User: The target is the flagellar secretion chaperone FliS from Entomospira: MIQNGGYSAYKNTKVMTASQAKLIVMLYAEVIRQINIALELMKKEDIVTQYAAINNALNKALDIVGELTASLDFEKGGDIARNLFSVYSYFTREINEANLTKKPQQLPEVLSLLMSLSEAWKAIDANKPDPSRSLNIAG

The starting nanobody, numbered sequentially along its chain, is: QVQLQESGGGLVQPGGSLRLSCAASGFTSSIIAMRWYRQAPGEEREFVAFILEDSGIPNYADSVKGRFTISRDNGKNTLYLQMNSLKPEDTAVYFCVARLDSGSNSWGQGTQVTVSS

Predicted starting complex, target first:
Amino acid sequence: MIQNGGYSAYKNTKVMTASQAKLIVMLYAEVIRQINIALELMKKEDIVTQYAAINNALNKALDIVGELTASLDFEKGGDIARNLFSVYSYFTREINEANLTKKPQQLPEVLSLLMSLSEAWKAIDANKPDPSRSLNIAG
Amino acid sequence: QVQLQESGGGLVQPGGSLRLSCAASGFTSSIIAMRWYRQAPGEEREFVAFILEDSGIPNYADSVKGRFTISRDNGKNTLYLQMNSLKPEDTAVYFCVARLDSGSNSWGQGTQVTVSS
Repeated sequence: MIQNGGYSAYKNTKVMTASQAKLIVMLYAEVIRQINIALELMKKEDIVTQYAAINNALNKALDIVGELTASLDFEKGGDIARNLFSVYSYFTREINEANLTKKPQQLPEVLSLLMSLSEAWKAIDANKPDPSRSLNIAG
Repeated sequence: QVQLQESGGGLVQPGGSLRLSCAASGFTSSIIAMRWYRQAPGEEREFVAFILEDSGIPNYADSVKGRFTISRDNGKNTLYLQMNSLKPEDTAVYFCVARLDSGSNSWGQGTQVTVSS
């Protein structure tokens, strides 16, 4: 159990009592929601009046990705944790770039990968072993 | 600062296969991800597939999942797109795109894929 290692106590997880995979899927859904909010705001003609709202949405997404990153257990998770770290690092970079420029940048591709990972975690909740392998990783 | 050269396009029958290549040169150490986009006549560019440089983790558009495979060679200078079970709706100009650590993209010139009987 990820929250029991003496290094990774997830008190919020224990309070919620949801399975770890269900919690991760809920966090992904919130990241997706916040990114979509930002993308819709970026479509508005007077985008400058939306900068604060765009910043708020993307910072919420970044906070969640940061918590997902910090929760990784590299000793127990091995290659899975390293692969997720690579993916979350990419998310962080691209969300920051979109927020800096107030333009979509690569956010649509970030959403696509988030959705694929969410489906992989749902498969673990249905007792499947490895979410990173549903991404067709060759190696 | 990064140059990309696509190759491998051509005419193929429905159900056939084709392998696209994209050779990268220049400051290739700045590449953080590689992608394929495609554009059919009169359409907007459409995401096809991407691969992270550091981990090799790929992702695909729903329309190509299970049929297309993105990969890189061991030297990471050549990006590939293996396209199987091709359909007429896969007809497009395919572009290789490098995402750089500066936040910019470098685009190839594109290679035509035509799926027709």

Expert: Nothing here is measured; every structure and every effect on binding comes from a model.

User: What do p.Ile32Phe in the nanobody's CDR1 and p.Gly103Leu in its CDR3 do together?

Expert: Computed binding goes down sharply. Phe32 rests against target Arg93, as isoleucine does, while Leu103 meets target Glu97, which glycine only grazes. Nanobody Asp101 even gains a salt bridge to Arg93, so these contacts do not explain the drop. The starting design remains the parent sequence.

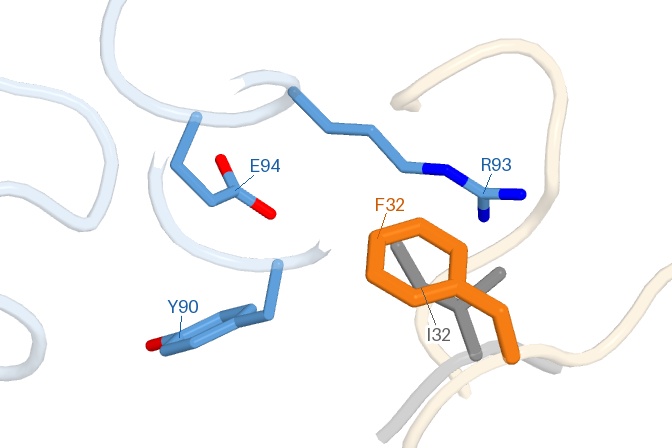
Close-up of p.Ile32Phe near target Tyr90, Arg93 and Glu94, with the old side chain gray, the new one orange and target residues blue. Dashes in these pictures mark polar contacts in a single prediction; some don't hold up in repeat predictions, and the text doesn't count them.

User: What about p.Gly103Phe alone?

Expert: It is predicted to be harmless but no real help. Glycine has no side chain, whereas the ring lies against target Arg93, Glu94 and Glu97. Nanobody Arg35 also gains a salt bridge to target Glu109. The added contacts bring no clear benefit, and the mutation is not kept.

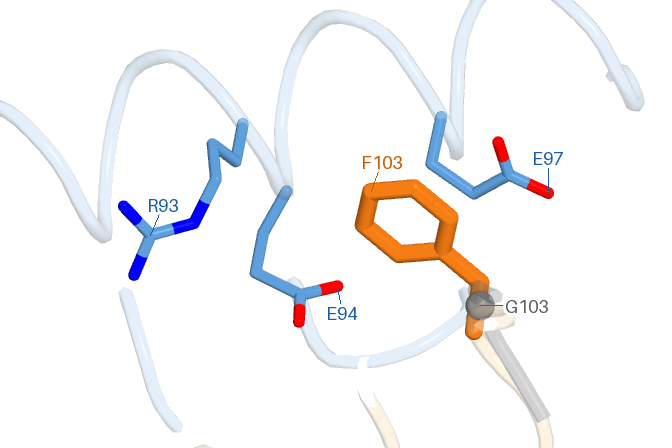
Close-up of p.Gly103Phe with target Arg93, Glu94 and Glu97.

User: And p.Ile57Val, in CDR2?

Expert: This variant is more likely to bind, by the model, and becomes the parent sequence. Valine is one carbon smaller and keeps isoleucine's contacts with target Asn83 and Val87, perhaps fitting more comfortably. The bridge from nanobody Arg35 to target Glu109 forms too, though it brings no gain in the previous variant.

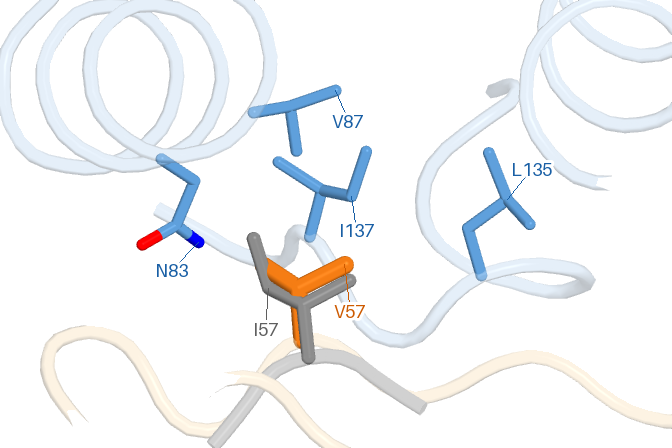
Close-up of p.Ile57Val with target Asn83, Val87, Leu135 and Ile137.

User: How does p.Leu52Arg in CDR2 fare with p.Arg99Lys in CDR3?

Expert: The pair is predicted to be very harmful, and the model cannot place the nanobody reliably. In the parent sequence, Leu52 covers target Val87 and Tyr90, a hydrophobic patch likely to resist a charge. Arg99 forms a salt bridge with target Glu94 and leans on target Gln106; lysine keeps the charge but has less reach. Either mutation could be responsible.

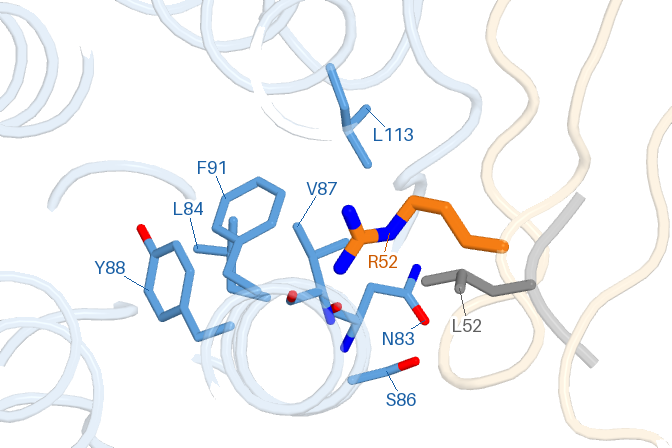
Close-up of p.Leu52Arg overlaid on the parent pose, near target Ser86, Val87 and Phe91.

User: What happens with p.Ala33Val in CDR1 and p.Asp101Ser in CDR3?

Expert: Computed binding falls steeply, leaving no trustworthy pose. Ala33 only brushes target Tyr90, and Asp101 has a backbone hydrogen bond with target Arg93. Valine may crowd the site, or serine may alter the loop, but the effects cannot be separated.

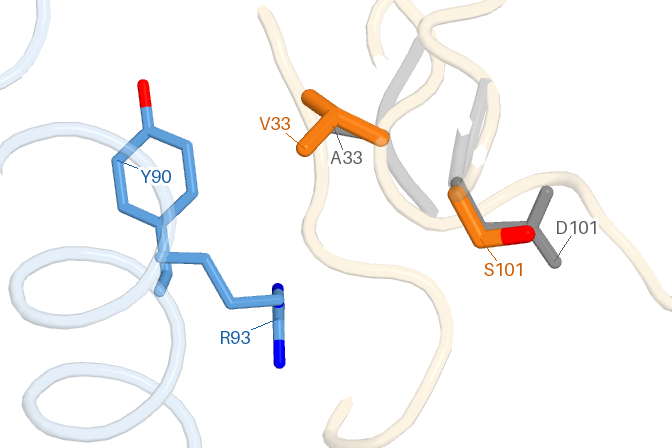
Close-up of p.Ala33Val and p.Asp101Ser with target Tyr90 and Arg93.

User: And p.Asp54Asn, in CDR2?

Expert: By the model, the nanobody is far less likely to bind, and its position becomes uncertain. Asp54 hydrogen-bonds to target Ser86. Asparagine is nearly the same size but neutral, which suggests that this bond needs the stronger acceptor that a carboxylate provides.

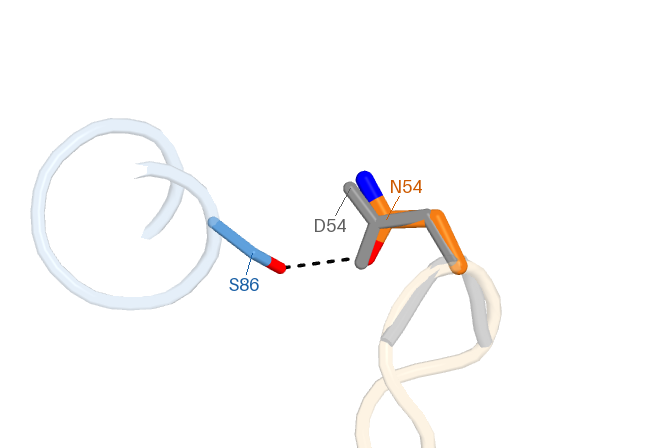
Close-up of p.Asp54Asn with target Ser86.

User: What if p.Asp54Glu is combined with p.Val57Ile?

Expert: That is predicted to be very harmful, with no dependable pose. Ile57 merely restores the starting residue, which sits against target Asn83 and Val87, so suspicion falls mainly on Glu54. It keeps the charge but is one carbon longer, suggesting that the bond to target Ser86 depends on length as well.

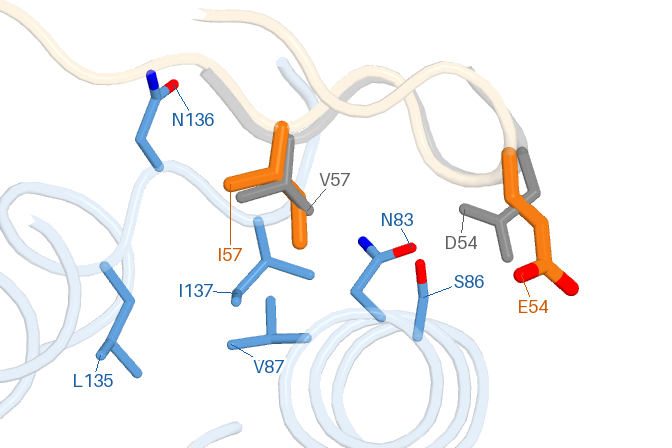
Close-up of p.Val57Ile and p.Asp54Glu with target Asn83, Ser86 and Val87.

User: What comes of p.Arg99Tyr with p.Gly103Lys, both in CDR3?

Expert: Computed binding drops a long way, and no convincing complex emerges. Tyrosine cannot reproduce arginine's salt bridge with target Glu94. Lys103 adds a positive charge where glycine skims target Glu97 and Gln105, but the variant shows no sign of compensation, and either mutation may contribute to the loss.

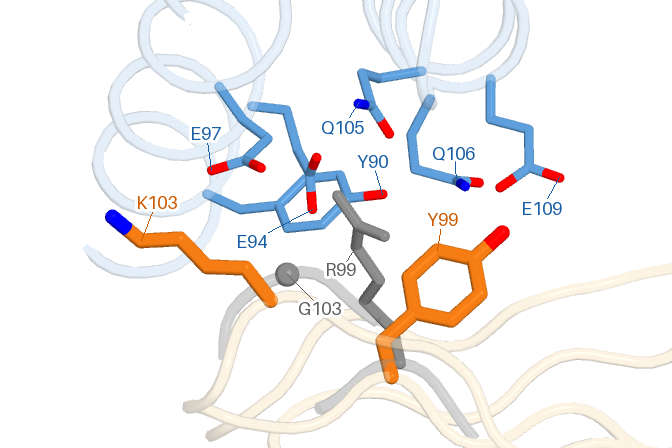
Close-up of p.Arg99Tyr and p.Gly103Lys overlaid on the parent pose, with target Glu94, Glu97, Gln105 and Gln106.

User: How about p.Leu52Glu and p.Asn59Leu, in CDR2?

Expert: This variant is much less likely to bind, by the model. Glu52 gives up leucine's contacts with target Val87 and Tyr90 and hardly reaches target Ser86. Leu59 touches target Val87, Leu113 and Leu117 but cannot make asparagine's hydrogen bonds to target Ser112 and Ser116. Nanobody Asp54 also loses its bond to Ser86. New contacts from nanobody Ala33 and Phe47 apparently cannot offset all this.

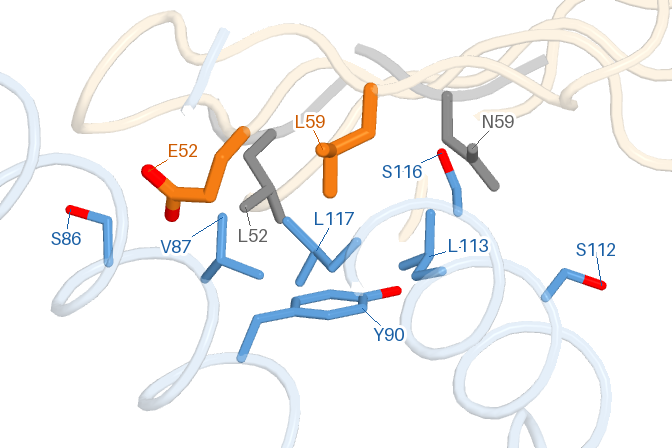
Close-up of p.Asn59Leu and p.Leu52Glu with target Val87, Tyr90, Ser112, Leu113 and Ser116.

User: And p.Ser55Leu with p.Val57Asn, in the same loop?

Expert: Together they are predicted to be severely harmful, and the pose is unresolved. Leucine removes the hydroxyl of Ser55, which hydrogen-bonds to target Ser86. Asparagine puts a polar amide where valine meets target Asn83 and the hydrophobic Val87. Both are plausible causes.

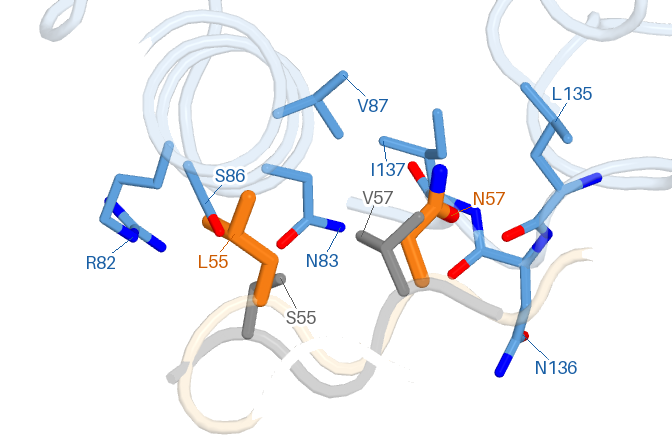
Close-up of p.Val57Asn and p.Ser55Leu overlaid on the parent pose, with target Asn83, Ser86 and Val87.

User: What do p.Ala33Ile in CDR1 and p.Pro58Val in CDR2 do?

Expert: Computed binding plunges, with no reliable placement. Ala33 and Pro58 have only glancing contact with target Tyr90 and Leu113, respectively, so lost contacts explain little. Isoleucine may be too bulky, or the loop may need proline's rigidity.

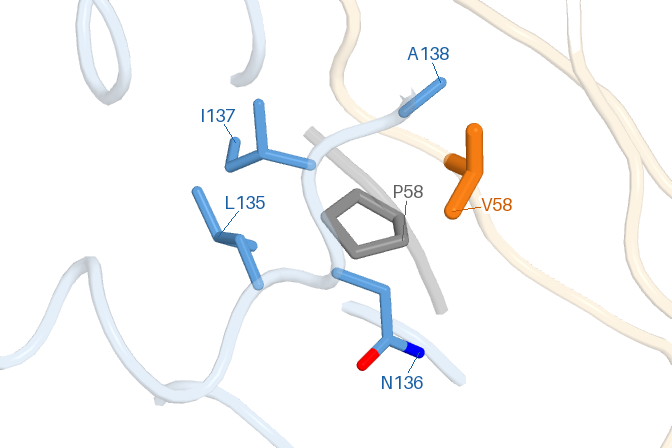
Close-up of p.Pro58Val with target Leu135, Asn136, Ile137 and Ala138.

User: What about p.Ile32Tyr in CDR1 with p.Ser55Glu in CDR2?

Expert: The model makes binding far less likely and settles on no clear pose. Tyrosine brings a large ring to where isoleucine meets target Arg93. Glutamate replaces a short hydrogen-bonding partner of target Ser86 and adds a negative charge beside nanobody Asp54. Neither effect is isolated.

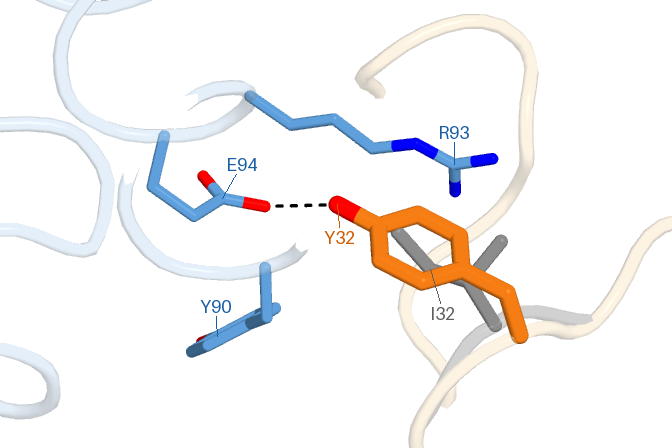
Close-up of p.Ile32Tyr with target Tyr90, Arg93 and Glu94.

User: And p.Arg99His by itself?

Expert: It is predicted to be very harmful, leaving the pose in doubt. Histidine is shorter and mostly neutral, so it probably cannot bridge to target Glu94 while lying against target Gln106. Alongside the lysine and tyrosine variants, this suggests a need for arginine's long, charged side chain.

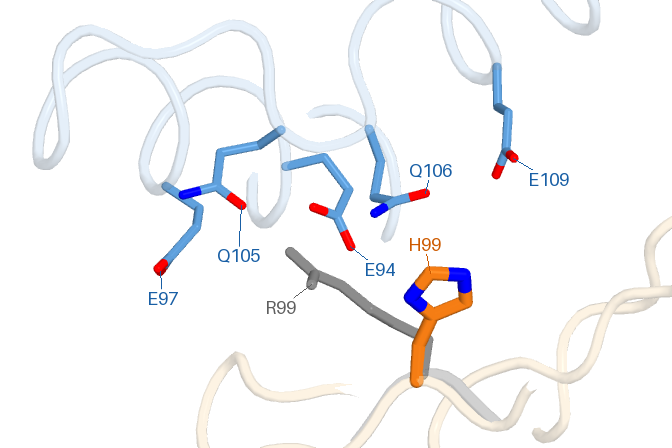
Close-up of p.Arg99His overlaid on the parent pose, with target Glu94, Gln105 and Gln106.

User: What happens when p.Glu53Met in CDR2 accompanies p.Gly103Phe?

Expert: Computed binding goes up, and both mutations join the parent sequence. Phe103 again lies across target Arg93, Glu94 and Glu97, while nanobody Asp101 loses its backbone bond with Arg93. Neither Glu53 nor Met53 makes steady contact with the target. Phe103 alone is neutral in the starting design, so the gain could come from Met53 indirectly or from the combination, now including Val57.

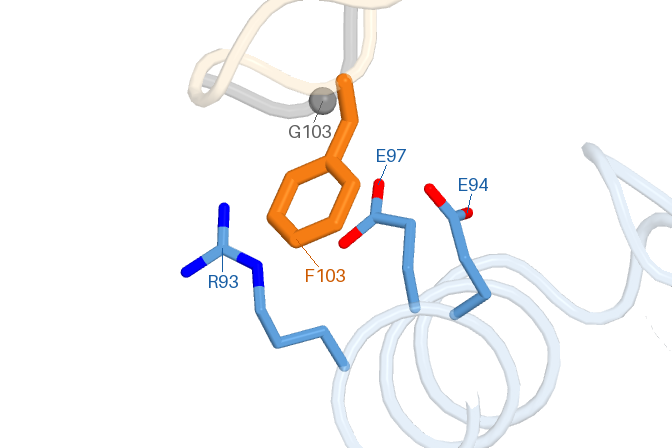
Close-up of p.Gly103Phe with target Arg93, Glu94 and Glu97.

User: How does p.Asn59Ser fare?

Expert: The nanobody becomes much less likely to bind, by the model. Serine keeps the contact with target Leu113 and the hydrogen bond to target Ser116 but loses the one to target Ser112. It seems too short to link both serines as asparagine's amide does.

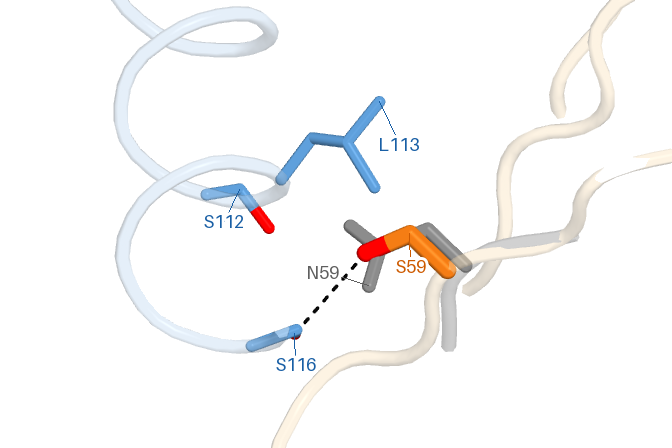
Close-up of p.Asn59Ser with target Ser112, Leu113 and Ser116.

User: And p.Ile32Thr in CDR1 with p.Phe50Leu in CDR2?

Expert: The pair is predicted to be helpful and enters the parent sequence. Ile32 by now only grazes target Arg93 and Glu94, and threonine just brushes Arg93. Leu50 trades phenylalanine's packing against target Tyr90 for light touches on target Tyr90, Gln106 and Glu109. Meanwhile nanobody Arg35, Phe47 and Val57 gain contacts with target Gln106, Glu109 and Ile137, respectively. Smaller side chains may let their neighbors settle closer, though neither mutation can be credited alone.

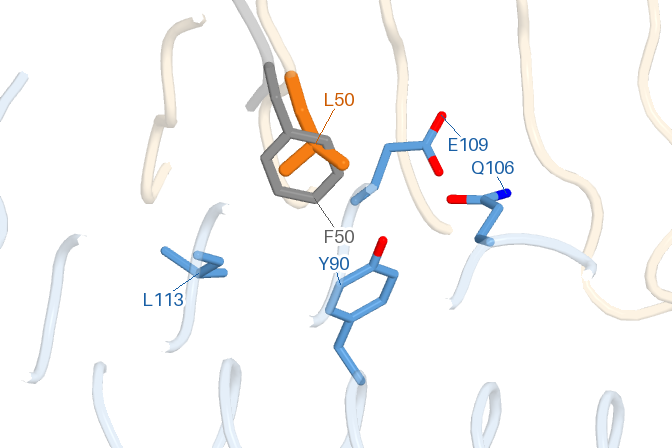
Close-up of p.Phe50Leu with target Tyr90, Gln106, Glu109 and Leu113.

User: What about p.Pro58Tyr with p.Asn59Gln?

Expert: Computed binding goes down greatly, so the parent sequence stands. Where proline has only faint contacts, Tyr58 lies along target Asn136, Ile137 and Ala138, with a backbone hydrogen bond to Asn136. Gln59 retains its links to target Leu113 and Ser116 but bonds to the backbone of target Ser112. Nanobody Leu50, Ile51 and Gly56 gain contacts, while Val57 loses target Ile137 and Phe103 loses target Glu94. The rearrangement may cost more than it adds, but the contacts do not settle why.

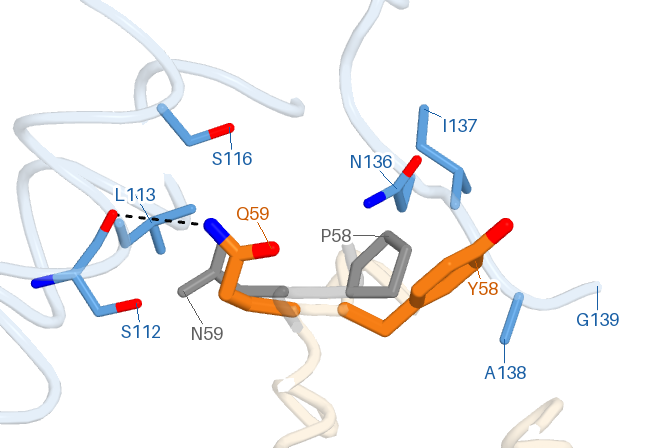
Close-up of p.Asn59Gln and p.Pro58Tyr with target Ser112, Ser116, Asn136, Ile137 and Ala138.

User: Which design comes out best overall?

Expert: The one carrying p.Ile32Thr, p.Phe50Leu, p.Glu53Met, p.Ile57Val and p.Gly103Phe. It has a confidently modelled interface and is predicted to be far more likely to bind than the starting design.

Its sequence is: QVQLQESGGGLVQPGGSLRLSCAASGFTSSITAMRWYRQAPGEEREFVALILMDSGVPNYADSVKGRFTISRDNGKNTLYLQMNSLKPEDTAVYFCVARLDSFSNSWGQGTQVTVSS

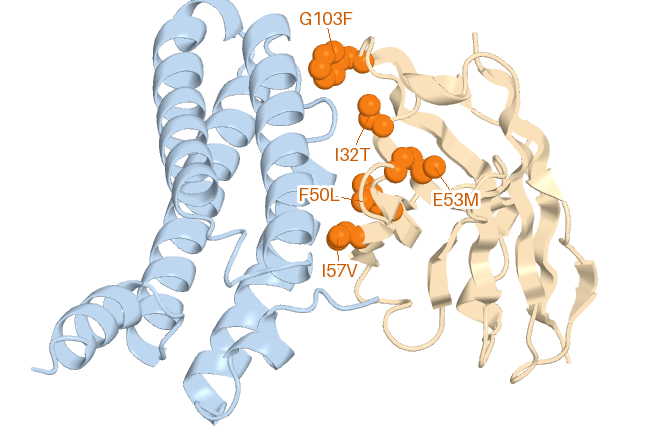
The whole final complex, with the target pale blue, the nanobody pale orange and side chains that differ from the start as orange spheres.

User: What does this target want from a binder?

Expert: The predictions favor closely matched polar groups around a hydrophobic patch. On the nanobody, that means short hydrogen-bonding Asp54 and Ser55 at target Ser86, Asn59 linking target Ser112 and Ser116, and Arg99 bridging to target Glu94 beside Gln105 and Gln106. Hydrophobic Leu52 and compact Val57 cover target Val87, with Leu52 also reaching target Tyr90. Nanobody Arg35, Tyr37 and Phe47 surround target Glu109, though none is varied here. A ring fits at nanobody position 103, and smaller residues at 32 and 50 are favored as a pair.

The model argues most directly against replacing nanobody Asp54, Asn59 or Arg99, even with similar residues. On the weaker evidence of paired mutations, it also disfavors a charge at 52, a ring at 32, larger side chains at 33 or 55, a polar residue at 57 and the loss of Pro58. Extra contacts alone do not reliably raise predicted binding.